The target is a Cupin 2 conserved barrel domain-containing protein from Nocardia.

Target sequence: MNEWPDWITQLPQITPTFPAQGYLLAGDHGQLVFWQFRAETVVPTHQHGPQIGIVVAGHIELRTDTDTTRTLAAGEMFTLADQQPHAATVAANTLVLEVFADADRYRPTETAGRP

Starting antibody Fv, with each chain numbered sequentially: VH: EVQLVESGGGLVQPGGSLRLSCAASGFTISSYLMNWVRQAPGKGLEWVGEIFSSDGTVTTHYAESVKGRFTISRDDSKNSLYLQMNSLKTEDTAVYYCARLPDFDPNTLKYYNDDSPWGQGTTVTVSS VL: DIVMTQTPLSLSVTPGQPASISCKSSQSFSSKTAKRLINWVLQKPGQSPQRLIYEASKLDSGVPDRFSGSGSGTDFTLKISRVEAEDVGVYYCMQIVWFPTFGQGTKLEIK

Predicted structure:
Amino acid sequence: MNEWPDWITQLPQITPTFPAQGYLLAGDHGQLVFWQFRAETVVPTHQHGPQIGIVVAGHIELRTDTDTTRTLAAGEMFTLADQQPHAATVAANTLVLEVFADADRYRPTETAGRP
Amino acid sequence: EVQLVESGGGLVQPGGSLRLSCAASGFTISSYLMNWVRQAPGKGLEWVGEIFSSDGTVTTHYAESVKGRFTISRDDSKNSLYLQMNSLKTEDTAVYYCARLPDFDPNTLKYYNDDSPWGQGTTVTVSS
Amino acid sequence: DIVMTQTPLSLSVTPGQPASISCKSSQSFSSKTAKRLINWVLQKPGQSPQRLIYEASKLDSGVPDRFSGSGSGTDFTLKISRVEAEDVGVYYCMQIVWFPTFGQGTKLEIK
């Protein structure tokens, strides 16, 4: 099973509705998200500010407005321009690192904490 | 109650222009991804385009068949959606619907599919 | 674009008999998440389209339980256990995994 190191899994989490864990390292100049996909996951068409992504383990199929579909395996990187539409199918047992230029792309679940 | 009401359809010559309106009530259109869908006489449904807000930026996307000729806009103060159609062709003849289709919000990672209202449609005829 | 292909394009059914409509996608939707992006829409004669089924299998409000939806991967099916006169119209499948696309439609008639 592909796993992130403990210090990453202790970071604040993003709680998506699909079967993935996201660990958020946020700063003033952008965000890093360490994704763990235990099951095959589809992320529908969406867009946001610029990002890069790196497949650390496993593979993904990435669809963009300029390409039909690209398969990306471990060690391969992709770049998405500002507001570029994209969708993905992520294989089970996949780790992805995403880097966003926007510092507010995601908010951690714990920051909403009220009793 | 939730309603969408289209207007502005009519007869126009090829190469002409027409502007369709869609008035929304019972919900705030700026909070949702809104769509235009058309149906040529005797044919099926065809997605035309969408408009939504993300991070304060208004975004539009279009089907390839209308890209460069059609423009979607909205007026939040009037809770209304618009379709500006330029360089019209006979193949643009259709009933045009505004609709709220199911949506995925990439900022919250949630699917919004609780309600999917459609308007009654407005007819556009492009003919010599 | 993702192509949605419906079969048959036309059905003529005796009242009380079952009906089945197939929808095949050009791209696989094999995860639970992907199923959430498959919808069925009904357009009754003289009316605008209305959603019938969402998330491949969930009935919209007010839809009778004689309707059902199922499927995974590339293959999705809408079934009517006993067709009634009010079921006449054109049925469309729709995907929102990419920019929305509809099947060609299946016209249901009573014979």
């Amino acid at each position: 099973m592909n796993e992130w190191p403990d210090w990453i899994t202790q970071l604040p989490q993003i709680t998506p509705t699909f079967p993935a864990q996201g660990y958020l390292l946020a700063g003033d100049h952008g965000q890093l998200v360490f994704w763990q996909f235990r099951a095959e996951t589809v992320v529908p068409t969406h867009q946001h500010g610029p990002q890069i992504g790196i497949v650390v383990a496993g593979h993904i199929e990435l669809r963009t407005d300029t390409d039909t579909t690209r398969t990306l395996a471990a060690g391969e990187m992709f770049t998405l321009a500002d507001q570029q539409p994209h969708a993905a199918t992520v294989a089970a047992n996949t780790l992805v690192l995403e880097v966003f230029a926007d510092a507010d792309r995601y908010r951690p679940t714990e920051t909403a904490g009220r009793p | 109650e939730v309603q969408l009401v289209e207007s502005g359809g009519g007869l126009v010559q090829p190469g002409g222009s027409l502007r369709l309106s869609c008035a929304a009530s019972g919900f705030t259109i700026s909070s949702y991804l809104m769509n235009w869908v058309r149906q040529a006489p005797g044919k099926g449904l065809e997605w035309v385009g969408e408009i939504f807000s993300s991070d304060g930026t208004v975004t539009t996307h279009y089907a390839e068949s209308v890209k460069g000729r059609f423009t979607i806009s909205r007026d939040d103060s009037k809770n209304s959606l618009y379709l500006q159609m330029n360089s019209l062709k006979t193949e643009d003849t259709a009933v045009y619907y505004c609709a709220r289709l199911p949506d995925f919000d990439p900022n919250t990672l949630k699917y919004y599919n609780d309600d999917s209202p459609w308007g009654q449609g407005t007819t556009v005829t492009v003919s010599s | 674009d993702i192509v949605m292909t419906q079969t048959p394009l036309s059905l003529s059914v005796t009242p009380g008999q079952p009906a089945s409509i197939s929808c095949k996608s050009s791209q696989s939707f094999s995860s639970k998440t992907a199923k959430r992006l498959i919808n069925w829409v009904l357009q009754k004669p003289g009316q605008s389209p209305q959603r019938l089924i969402y998330e491949a299998s969930k009935l919209d409000s007010g839809v009778p339980d004689r309707f059902s939806g199922s499927g995974s991967g590339t293959d999705f099916t809408l079934k009517i256990s006993r067709v009634e006169a009010e079921d006449v119209g054109v049925y469309y499948c729709m995907q929102i995994v990419w920019f929305p696309t509809f099947g060609q439609g299946t016209k249901l008639e009573i014979k």

All structures and binding outcomes here come from a structure prediction model, not from laboratory measurements.

The first step, L:V97F in CDR-L3, is predicted to improve binding (L: and H: mark the light and heavy chains; target residues have no prefix). The valine contributes through backbone hydrogen bonds to T45. Phenylalanine keeps the backbone-to-backbone bond and lays its ring against V42, V43, P44, A87 and A88, and covering this nonpolar patch probably explains the gain. Elsewhere, L:S30 loses its bond to E40 and L:F99 leaves T45, while the heavy chain picks up contacts with Q83 and R114. This variant becomes the working design.

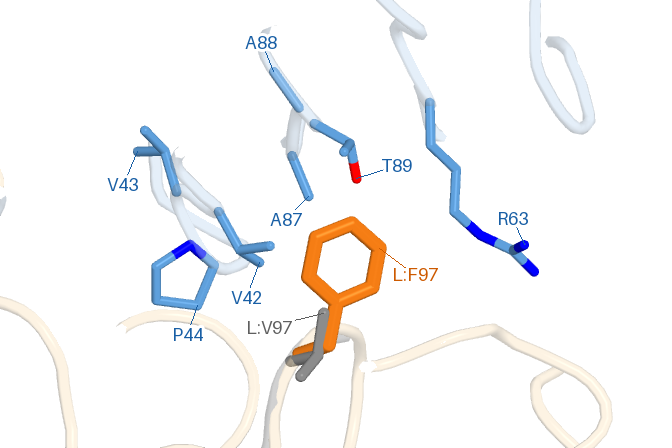
L:V97F is shown with the old side chain in gray, the new one in orange and target residues, including V42, P44, A87 and A88, in blue. In every panel, a dashed line is a polar contact in that particular model; some don't hold up in repeat predictions, and the text doesn't count them.

Next, L:T33S in CDR-L1 is predicted to be neutral. Threonine rests on F18 and hydrogen-bonds to the backbone of V42, whereas serine, one methyl group smaller, only grazes F18, P19 and V42. The threonine's contacts apparently add little, and the working design is unchanged.

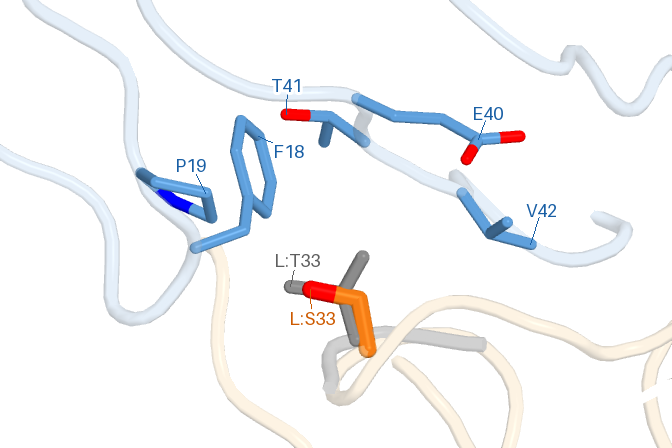
L:T33S is shown beside F18, P19 and V42.

Two CDR-H2 edits, H:F52L and H:T57K, are together predicted to stabilize the complex. Leucine settles against Q47, which the bulkier phenylalanine only brushed. Lysine trades the threonine's contact with Q83 for a salt bridge to D82. Better fit and charge pairing could each help, but neither edit is tested alone. Both are carried forward.

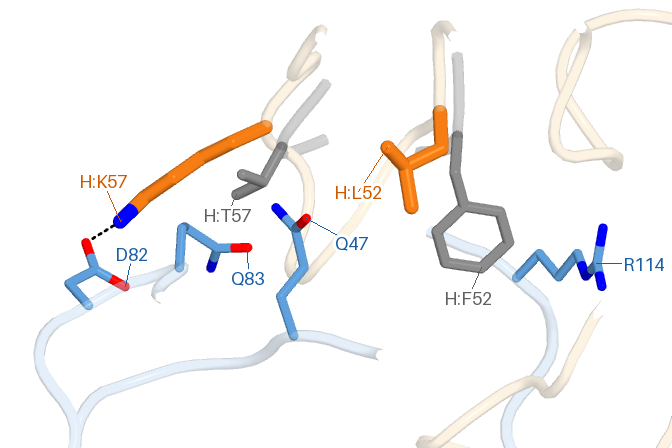
H:F52L and H:T57K appear with Q47, D82, Q83 and R114.

With the reversal L:F97V, predicted binding is weaker. Valine retains the backbone bond to T45 and touches V42, but gives up P44, A87 and A88. This supports the idea that the ring's reach matters, and phenylalanine stays.

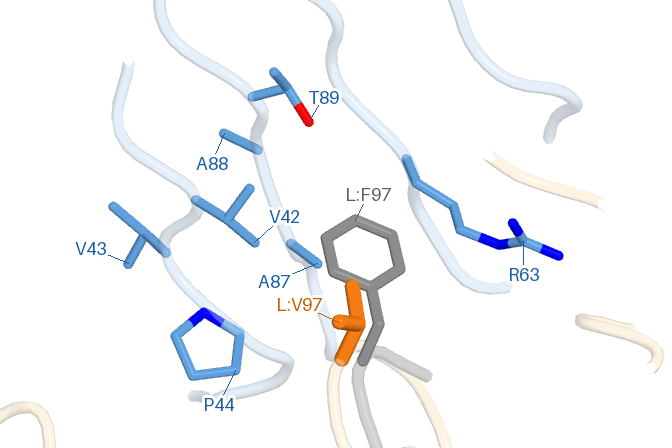
L:F97V is drawn among V42, P44, A87 and A88.

In CDR-H3, H:L109Q is predicted to impair binding severely. Leucine nestles among P16, F18, W35 and Y106 while its backbone bonds to T17. With glutamine the binder shifts, and the new residue lies against P19, T41 and V42, bonding to the V42 backbone. H:F104 also loses F18, V43 and H46. A polar amide seems a poor match for the leucine's hydrophobic pocket, and the edit is dropped.

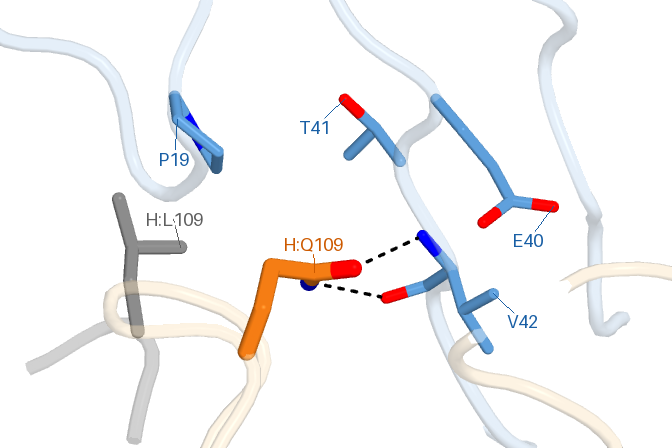
H:L109Q is shown near P19, T41 and V42, with the old binder laid onto the new pose.

The CDR-L1 edit L:S31H is predicted to be strongly deleterious. Serine sits against E40, while the histidine variant cannot be placed on the target with confidence. There may be too little room for an imidazole ring, though no reliable structure confirms this. Serine is kept.

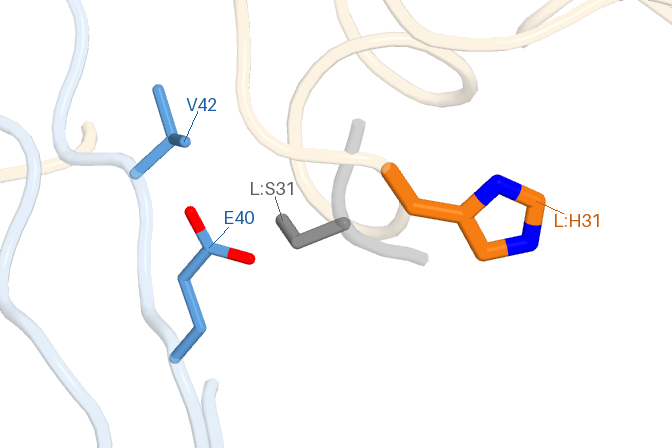
L:S31H is overlaid on the earlier design's pose, next to E40 and V42.

Predicted binding is also much weaker after H:D105Y in CDR-H3. Aspartate forms a salt bridge with R114, whereas tyrosine finds no lasting partner on the target. Losing the charge pair is a plausible cause, although the larger side chain could also disturb the loop. The working design retains aspartate.

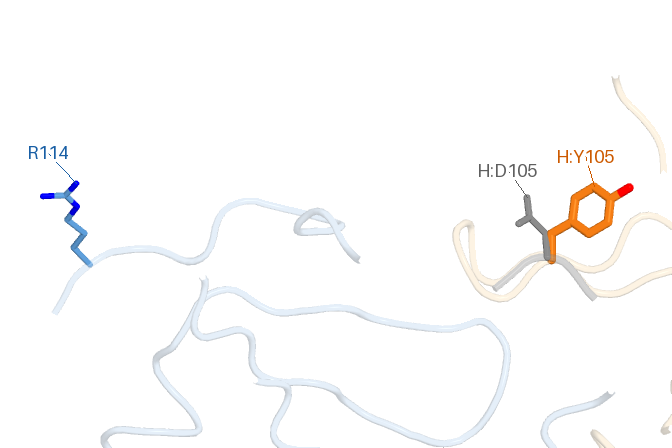
H:D105Y is shown with R114.

Back in CDR-L3, L:F97L is predicted to destabilize the complex greatly. Phenylalanine spans V42, P44, A87 and A88, but with leucine no dependable binding arrangement emerges. Hydrophobicity alone therefore seems insufficient, and the flat ring may matter. The contacts do not explain why leucine fares worse than the smaller valine. The edit is discarded.

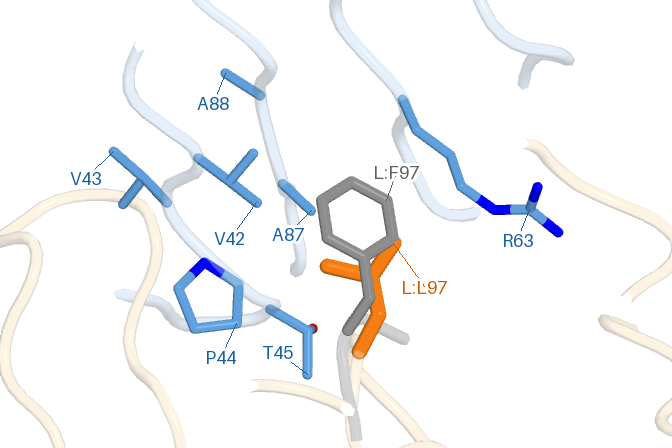
L:F97L is placed on the earlier design's pose, among V42, P44, T45, A87 and A88.

At the same position, L:F97S is predicted to impair binding sharply. The variant has no trustworthy placement from which to read contacts. Small, polar serine presumably cannot cover the nonpolar surface that the ring occupies, so phenylalanine remains.

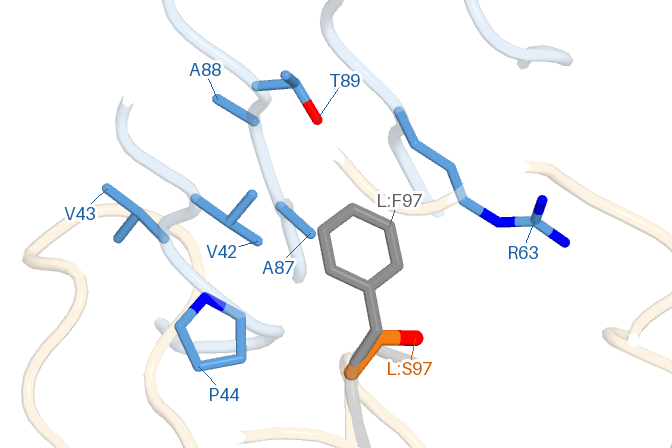
L:F97S is superimposed on the earlier design's pose, beside V42, P44, A87 and A88.

The next step, H:N107D in CDR-H3, is predicted to be deleterious. Asparagine only skims R105 and Y106, while aspartate makes a salt bridge with R105, and H:Y112 gains a bond to the R114 backbone. These contacts look favorable and do not account for the result. One possibility is that stripping water from the new charge costs more than the pairing returns. Asparagine stays.

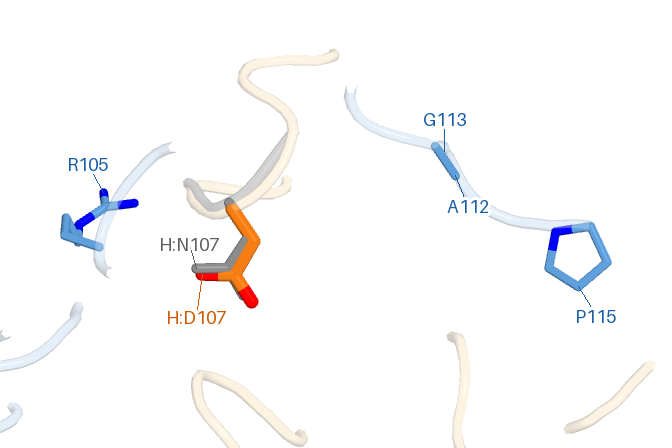
H:N107D appears with R105, A112, G113 and P115.

In CDR-H1, H:Y32R leaves predicted binding essentially unchanged. Tyrosine makes only glancing contact with R114 in the working design, and arginine makes no consistent contact at all. The position seems peripheral, and the edit is not adopted.

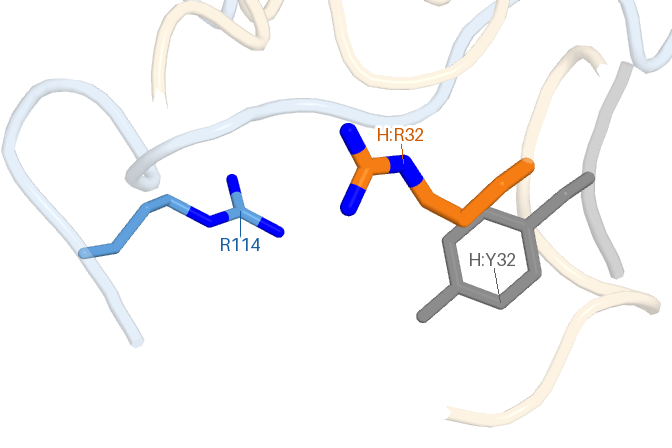
H:Y32R is drawn with R114.

Combining L:R36N in CDR-L1 with L:F97R in CDR-L3 makes predicted binding far weaker. Beforehand, L:R36 just reaches T17 and L:F97 covers the patch around P44; afterward, the binder's position is uncertain. A charge on that nonpolar patch is a likely problem, given the other edits at L:97, but the two effects cannot be separated. Neither edit is kept.

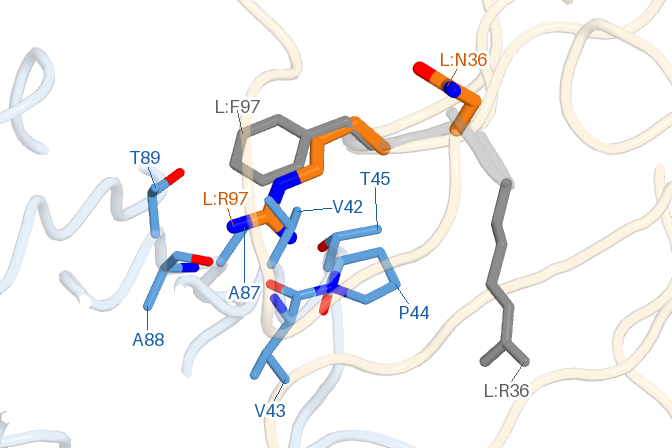
The L:R36N and L:F97R variant is laid onto the earlier design's pose, with V42, P44, A87 and A88 drawn.

The CDR-L1 edit L:L37V is predicted to destabilize the complex severely. Leucine leans on P44, and the valine variant yields no reliable complex. Valine is shorter and branches closer to the backbone, so it may fail to reach the proline. The working design keeps leucine.

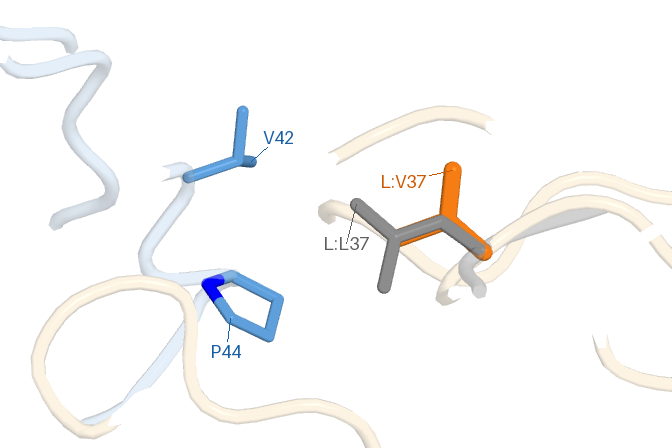
L:L37V is overlaid on the earlier design's pose, near V42 and P44.

Together, H:S31D in CDR-H1 and H:F104N in CDR-H3 are predicted to be highly deleterious. H:S31 has only marginal contact with R114, whereas H:F104 presses against F18, V43, P44 and H46. The double variant has no well-defined binding mode. Replacing that ring with a small amide is the more obvious suspect, although the added charge may contribute. Both edits are set aside.

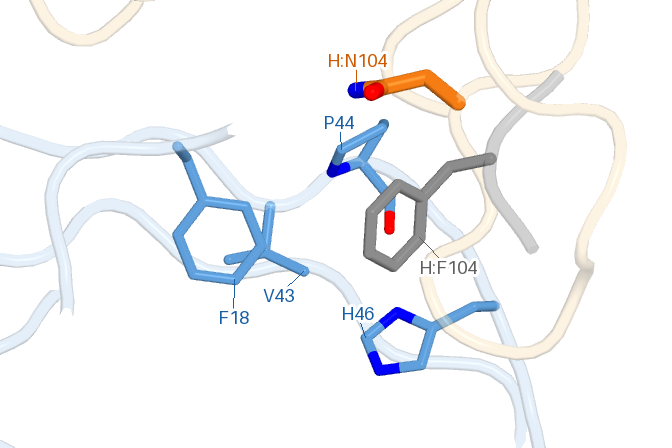
H:F104N is shown on the earlier design's pose, among F18, V43, P44 and H46.

In CDR-H3, H:Y112N is predicted to improve binding greatly. Tyrosine lies against R114, while asparagine has no persistent target contact, so the contacts do not explain the gain. The smaller residue might let the loop settle more comfortably, but that is conjecture. The edit joins the working design.

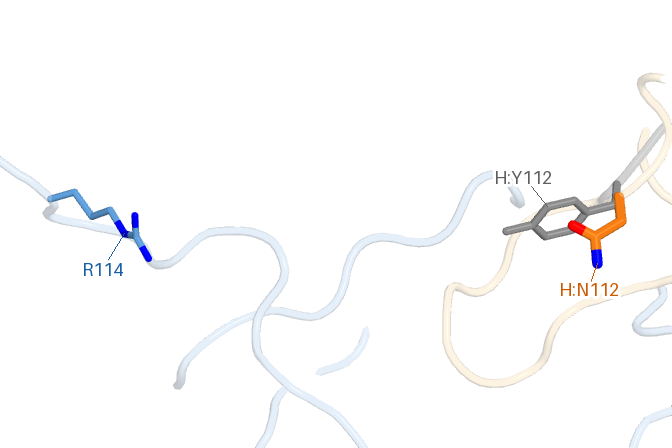
H:Y112N is shown with R114.

The best design overall carries L:V97F, H:F52L, H:T57K and H:Y112N. Its interface is modelled with confidence, and its predicted binding is far stronger than that of the starting antibody.

Final sequence: VH: EVQLVESGGGLVQPGGSLRLSCAASGFTISSYLMNWVRQAPGKGLEWVGEILSSDGKVTTHYAESVKGRFTISRDDSKNSLYLQMNSLKTEDTAVYYCARLPDFDPNTLKYNNDDSPWGQGTTVTVSS VL: DIVMTQTPLSLSVTPGQPASISCKSSQSFSSKTAKRLINWVLQKPGQSPQRLIYEASKLDSGVPDRFSGSGSGTDFTLKISRVEAEDVGVYYCMQIFWFPTFGQGTKLEIK

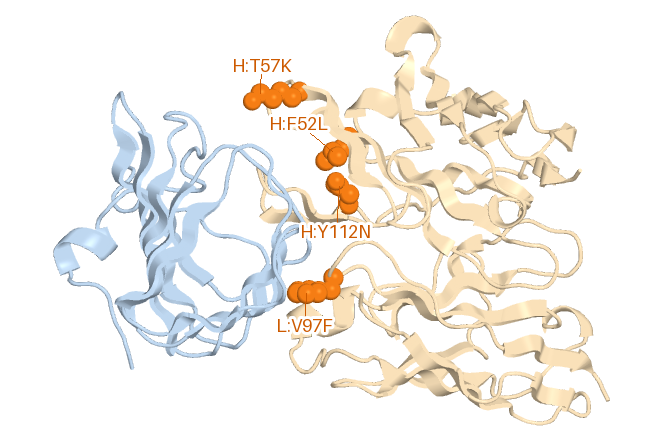
The whole final complex is shown with the target in pale blue, the binder in pale orange and the side chains that differ from the start as orange spheres.

Against this target, the predictions favor well-fitted hydrophobic side chains at the center of the interface. These are phenylalanine at L:97 over V42, P44, A87 and A88, leucine at L:37 against P44, and leucine at H:109 among P16, F18 and Y106. The ring of H:F104 probably belongs with them, though it is changed only as part of a pair. L:W98 also covers a broad surface that includes T45, R63 and H86, but is untested.

Around this center, the predictions favor a small serine at L:31, aspartate over tyrosine at H:105, and neutral asparagine at both H:107 and H:112. They also favor the combination of leucine at H:52, facing Q47, and lysine at H:57, facing D82. L:33 and H:32 tolerate the substitutions tried. The changes to avoid are polar or smaller residues at the hydrophobic anchors, added bulk at L:31, and an acid at H:107, even though it forms a salt bridge in the model.